A methionine, following a run of aromatic residues, ends the target chain, which comes from the bacterial type IV secretion protein Rhs. The binder is a nanobody, numbered sequentially along its chain rather than by an antibody scheme. All structures here are predicted, and every change in binding is computed from them, not measured.

Target sequence: MKRLFTLLLIALLSASSAYAQRMYDGSGRQVGRVDGERYYDGSGHQIGRVDGSTIYDGSGRQLGRIDGQRVYNSSGSQIGRIDGERLYSGSGYQMGRIDGERIYDGSGRQIGRADGLRRMQMIVYFYFFM

Starting nanobody: QVQLQESGGGSVQAGGSLTLSCAASGYTLRLYSVGWFRQAPGKENEGVAAITWDGDTITYADSVKGRFTISRDNAKDTVYLRMNSLKPEDTAIYYCASKLGLSLDFSRFRYWGQGTQVTVSS

A model of the two together, with the target as the first chain:
Amino acid sequence: MKRLFTLLLIALLSASSAYAQRMYDGSGRQVGRVDGERYYDGSGHQIGRVDGSTIYDGSGRQLGRIDGQRVYNSSGSQIGRIDGERLYSGSGYQMGRIDGERIYDGSGRQIGRADGLRRMQMIVYFYFFM
Amino acid sequence: QVQLQESGGGSVQAGGSLTLSCAASGYTLRLYSVGWFRQAPGKENEGVAAITWDGDTITYADSVKGRFTISRDNAKDTVYLRMNSLKPEDTAIYYCASKLGLSLDFSRFRYWGQGTQVTVSS
């Protein structure tokens, strides 16, 4: 019993710290997290997931997809383009920029900070879940 | 300096109509998904309607379906809420809010206006 509780506690602590991927807004409040292919809001509700190149909302409806440097909505229209650190709309307006862990809008204001996310996860979050 | 500004609020008798507008200063609203929210006296803020920044997805609260219409005019950089068949229960301060992503989860809107009063008398 004592050894089982100790191993369970260590597993819980290890799991909670080992894979934490969190999103914060510009004021430092946690507004989301990522766990594997699944995206969650700040309250822990699933708001979406990724399956291959396709992005789904929390109800399982397709939101869009990312194919190379191009971002598409569920209708198949190109709604974005990725060029280095810069994130563009389908019409060529700069919508934002990702610089390290920081996420900026098109006016240069910091709108978020990622902790532990890969670059593609930050891009998915920008276009679909921010 | 980023700011959302609502307009078009006012008083109307039950059964009447109003159209609210949301515009922004300091950023380009047509690049943002927009939601309308309301707060009646003594009640919690609730989501009313939202539209994605590409215009393809719209959602409504059940209490307003069939009566309210959200729309956007990207040439004018403005989002509208047309409210028809108004009821006294629709009396509230109405807020517009914006976010970047295509998901229309009402819990995730970042930038908020100051609100406009809508009063529906019986």

The first step is Arg30Asp in CDR1. The starting design has no reliable placement on the target, so the arginine has no assignable partners. Predicted binding is reduced. The variant is also unplaced, leaving the cost of this charge reversal unexplained, and Arg30 stays.

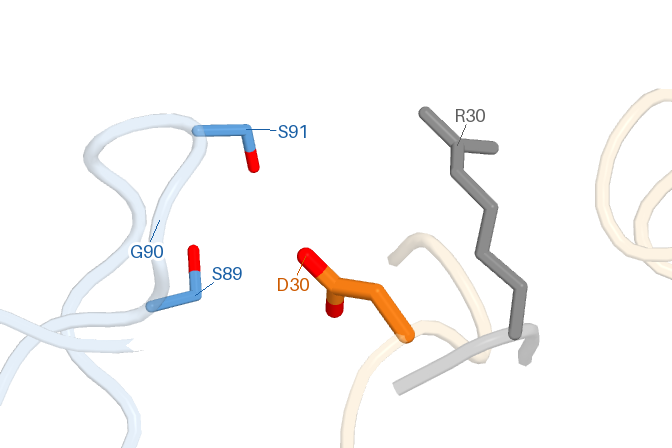
Arg30Asp near target Ser89, Gly90 and Ser91 (blue), with the old side chain gray, the new one orange and the old binder laid onto the new pose. The close-ups each come from a single predicted structure, whose polar contacts are dashed; some don't hold up in repeat predictions, and the text doesn't count them.

Leu31Phe/Leu100Gln replaces leucines in CDR1 and CDR3, whose partners are likewise unknown. Computed binding goes up, and both swaps are carried forward. In the pose that now emerges, Phe31 rests against target Tyr93 and Met95, while Gln100 lies against target Phe126 and Met130 and forms a main-chain hydrogen bond with the latter. Aromatic packing or a better-seated CDR3 could be responsible, but this step cannot separate them.

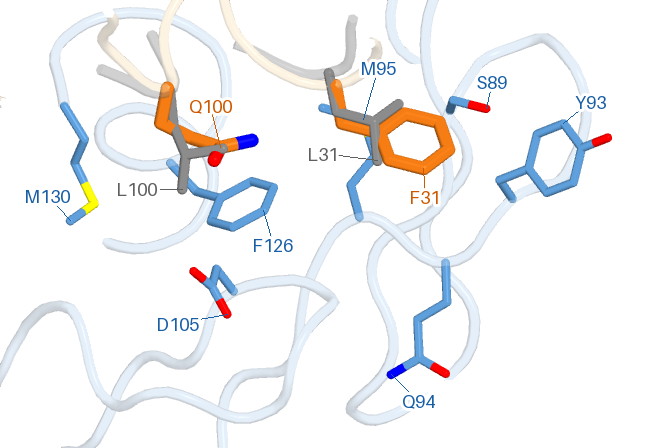
Leu31Phe/Leu100Gln with target Tyr93, Met95, Phe126 and Met130.

Tyr27Gln/Ser103Lys alters a CDR1 tyrosine with no lasting target contact and a CDR3 serine whose backbone bonds to that of target Phe128. The pair is inferior by the score and is dropped. The pose becomes uncertain. A long, charged lysine may disturb the backbone pairing, or Tyr27 may support its own loop.

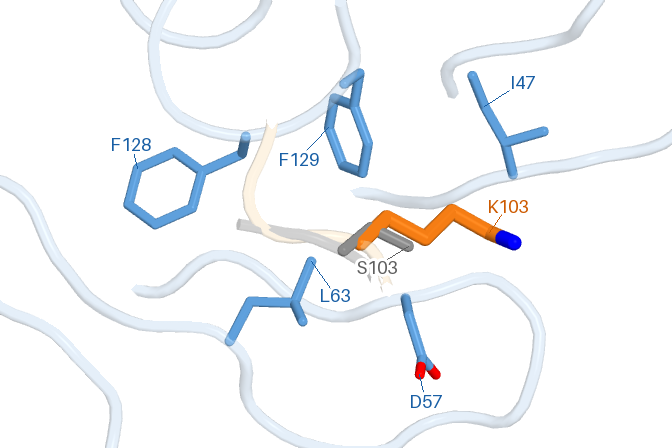
Ser103Lys with target Ile47, Asp57, Leu63 and Phe128.

Tyr111Leu removes a CDR3 ring that leans on and hydrogen-bonds to target Arg109. Predicted binding is essentially unchanged, and the tyrosine is retained. Leucine finds no steady partner, and binder Asp54 loses its packing with target Ile79, so these contacts appear to contribute little.

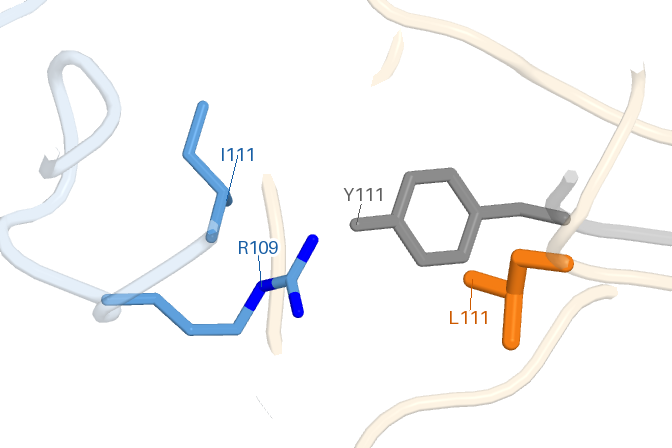
Tyr111Leu beside target Arg109 and Ile111.

Phe31Gly strips away the side chain lying against target Tyr93 and Met95. The swap is predicted to be harmless, though it is not adopted. Glycine only grazes those residues, while binder Arg30 settles against target Tyr93 and may compensate for the missing ring.

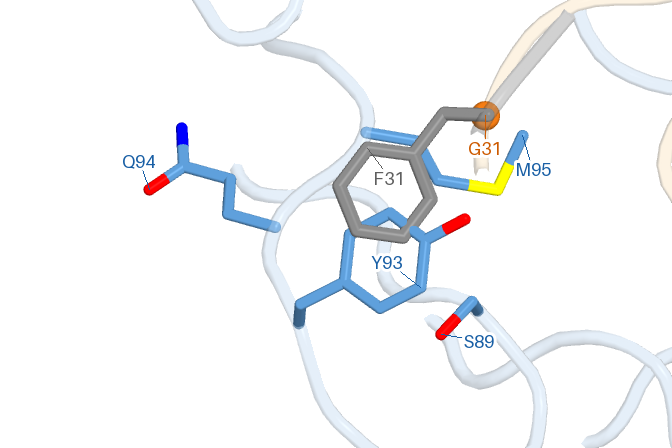
Phe31Gly with target Ser89, Tyr93, Gln94 and Met95.

Phe31Ser exchanges the same ring, on the same patch, for a small polar group. Computed binding stays about level, and Phe31 remains. Serine also makes only glancing contact, and Arg30 again meets target Tyr93. The ring seems dispensable, which hints that Gln100 mattered in the earlier gain, although that swap is not tested alone.

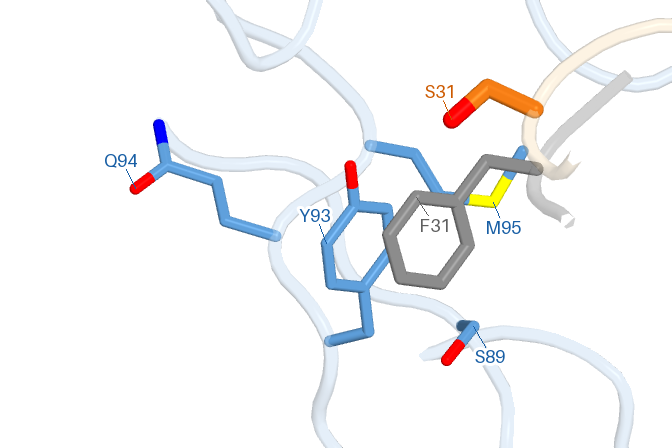
Phe31Ser with target Ser89, Tyr93, Gln94 and Met95.

Phe31Ser/Gly101Leu combines that serine with a change at the CDR3 glycine, whose main chain bonds to that of target Met130. The variant is predicted to bind far more weakly and is discarded. It has no dependable pose. Since Phe31Ser alone is tolerated, Gly101Leu is the likely cause, perhaps because a side chain cannot fit where the backbones meet.

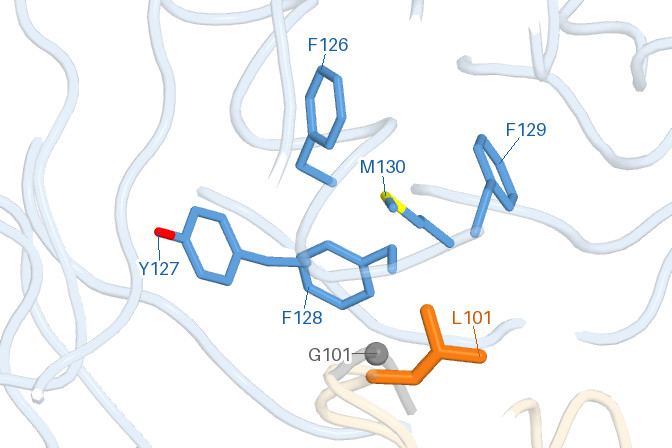
Gly101Leu beside the target stretch from Phe126 to Met130.

In CDR2, Trp53Tyr changes a residue nestled against target Ile79, Met95 and Tyr127. Computed binding goes down, so tryptophan stays. The variant cannot be placed reliably; the smaller, more polar phenol probably covers this hydrophobic patch less well than the indole.

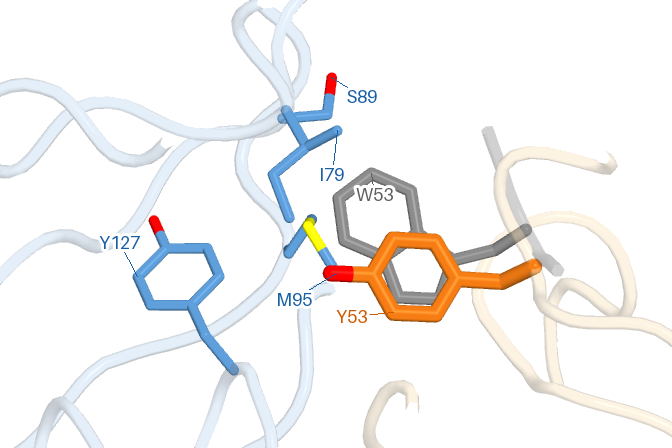
Trp53Tyr with target Ile79, Ser89, Met95 and Tyr127.

Gly101Leu/Leu102Lys changes both the glycine bonded to target Met130 and its neighbour, which touches target Ile79 and Phe128 and pairs with the backbone of target Tyr127. Predicted binding is greatly reduced, and neither swap is kept. No clear pose remains. A charge among hydrophobic residues may be costly, but Gly101Leu could account for the loss by itself.

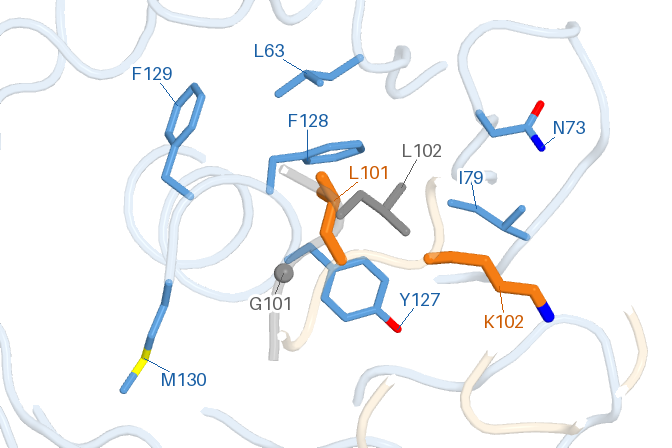
Gly101Leu/Leu102Lys with target Ile79, Tyr127, Phe128 and Met130.

Leu102Tyr puts an aromatic ring in place of the leucine against target Ile79 and Phe128. This variant is predicted to bind much more tightly and becomes the best design so far. Tyrosine keeps the leucine's contacts, touches and hydrogen-bonds to target Asn73, and extends its backbone pairing to target Phe128. It plausibly suits a hydrophobic surface with a polar rim, offering a ring to one and a hydroxyl to the other.

The surroundings adjust as well. Binder Asp54 and Asp56 give up their hydrogen bonds to target Asn73, and Asp54 leaves target Ile79. Binder Phe31, Tyr32 and Ser103 gain packing with target Gly106, Asp105 and Leu63, respectively.

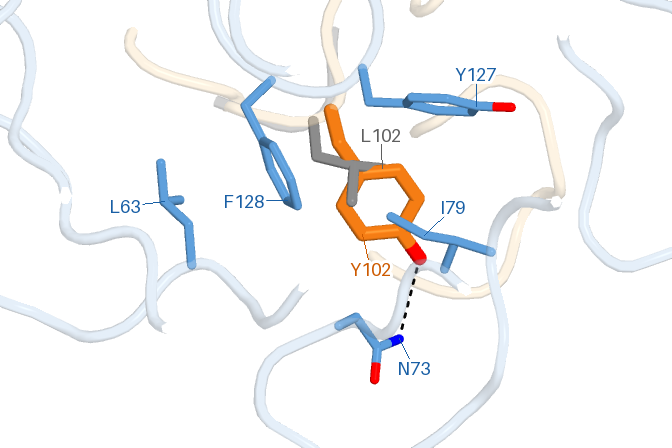
Leu102Tyr with target Leu63, Asn73, Ile79, Tyr127 and Phe128.

Arg30Leu/Gly101His replaces an arginine that now has a backbone hydrogen bond with target Tyr93, along with the glycine paired with target Met130. The result is far inferior by the score and is set aside. Its contacts cannot be assigned. Crowding at position 101 would fit the earlier steps, though Arg30Leu may contribute.

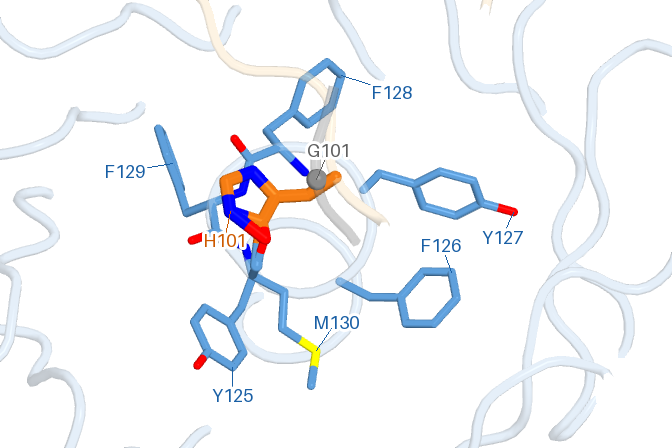
Gly101His beside the target stretch from Tyr125 to Met130.

Gly101Val changes only that glycine, at its backbone link to target Met130. Computed binding goes down sharply, and the swap is rejected. A single branched side chain is enough to leave the pose undefined. Together with the leucine and histidine variants, this suggests that the loop needs either glycine's small size or the backbone angles it permits.

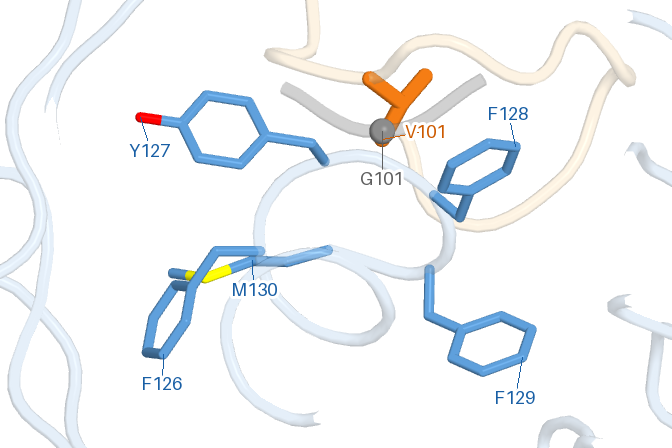
Gly101Val beside the target stretch from Phe126 to Met130.

Tyr102Glu substitutes an acid for the ring contacting target Asn73, Ile79 and Phe128. It is predicted to be very harmful, and Tyr102 stays. No trustworthy pose is found. Glutamate can accept hydrogen bonds, but it probably loses the ring's packing and brings a charge onto a largely nonpolar surface.

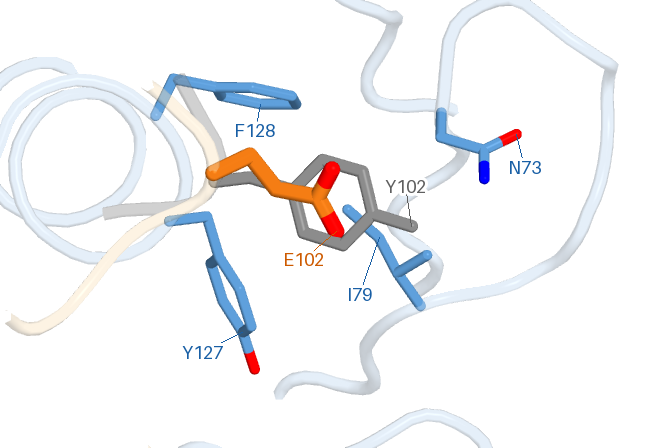
Tyr102Glu with target Asn73, Ile79, Tyr127 and Phe128.

Asp105Arg reverses the charge of a binder CDR3 residue that has no persistent target partner. Predicted binding is improved, and the swap joins the best design so far. The arginine sits near target Arg61, a like-charge pairing that does not explain the gain. The benefit may be indirect: binder Phe106 gains contact with target Ile47, Asp57 and Gly58, while binder Arg108 leaves target Asp41 and Ile47.

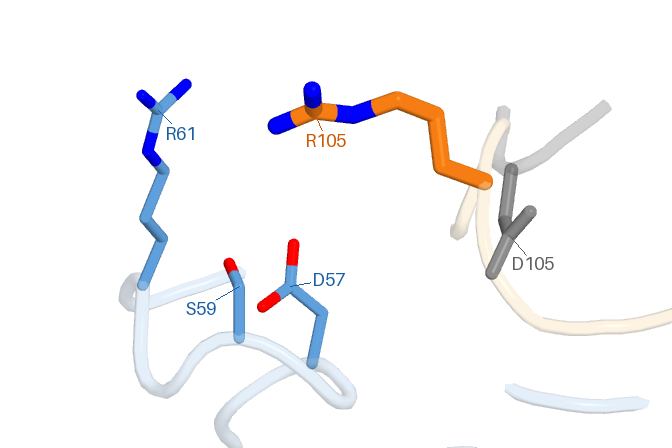
Binder Asp105Arg with target Asp57, Ser59 and Arg61.

Tyr32Lys/Phe106Leu replaces two aromatic residues. In CDR1, Tyr32 hydrogen-bonds to target Asp105 and Arg109 and rests on the aspartate; in CDR3, Phe106 covers target Ile47, Asp57, Gly58 and Ser59. The variant is predicted to bind more weakly and is not kept. Lysine scarcely reaches target Asp105 despite their opposite charges, and leucine holds no stable contact. Binder Phe31 shifts from target Gly106 to Ser89, Arg105 moves from target Arg61 to Ile47, and Arg108 returns to target Asp41. Losing either ring could explain the decline.

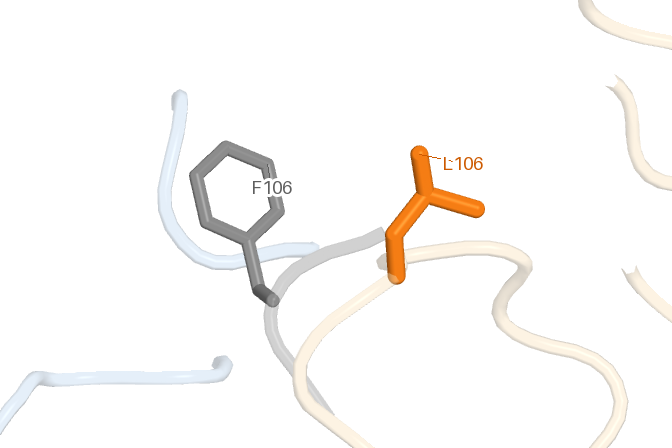
Phe106Leu, with the old binder laid onto the new pose and no target residue near enough to be drawn.

The best design overall carries Leu31Phe/Leu100Gln/Leu102Tyr/Asp105Arg. It is far superior to the start by the score, and its interface is predicted with confidence.

Final nanobody: QVQLQESGGGSVQAGGSLTLSCAASGYTLRFYSVGWFRQAPGKENEGVAAITWDGDTITYADSVKGRFTISRDNAKDTVYLRMNSLKPEDTAIYYCASKQGYSLRFSRFRYWGQGTQVTVSS

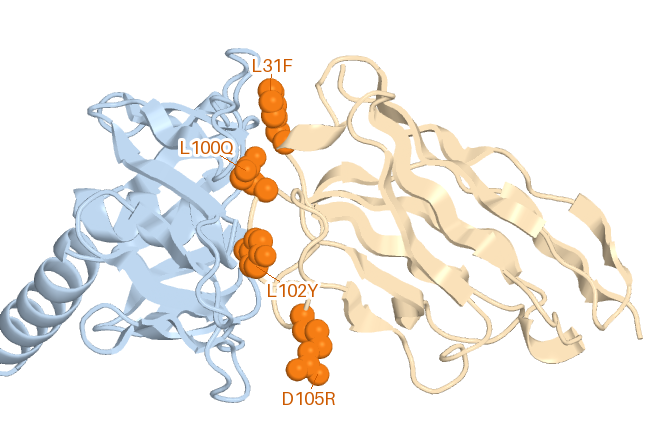
The whole final complex, with the target pale blue, the binder pale orange and side chains that differ from the start as orange spheres.

The predictions favor a binder whose CDR3 backbone, from position 100 to 103, hydrogen-bonds to that of target Tyr127, Phe128 and Met130. The clearest preferences are glycine at 101 and tyrosine at 102, where hydrophobic packing combines with a hydrogen bond to target Asn73. Glutamine at 100 fits against target Ile111, Phe126 and Met130, and the broad ring of Trp53 is preferred over tyrosine on target Ile79, Met95 and Tyr127. Arginine is favored over aspartate at binder position 105, possibly through its effect on the loop. Binder Tyr32, Ser103 and Phe106 seem worth keeping, although the evidence comes from paired swaps, whereas positions 31 and 111 tolerate smaller residues. The predictions argue against a side chain at 101, a charge at 102 and, for less clear reasons, aspartate at 30.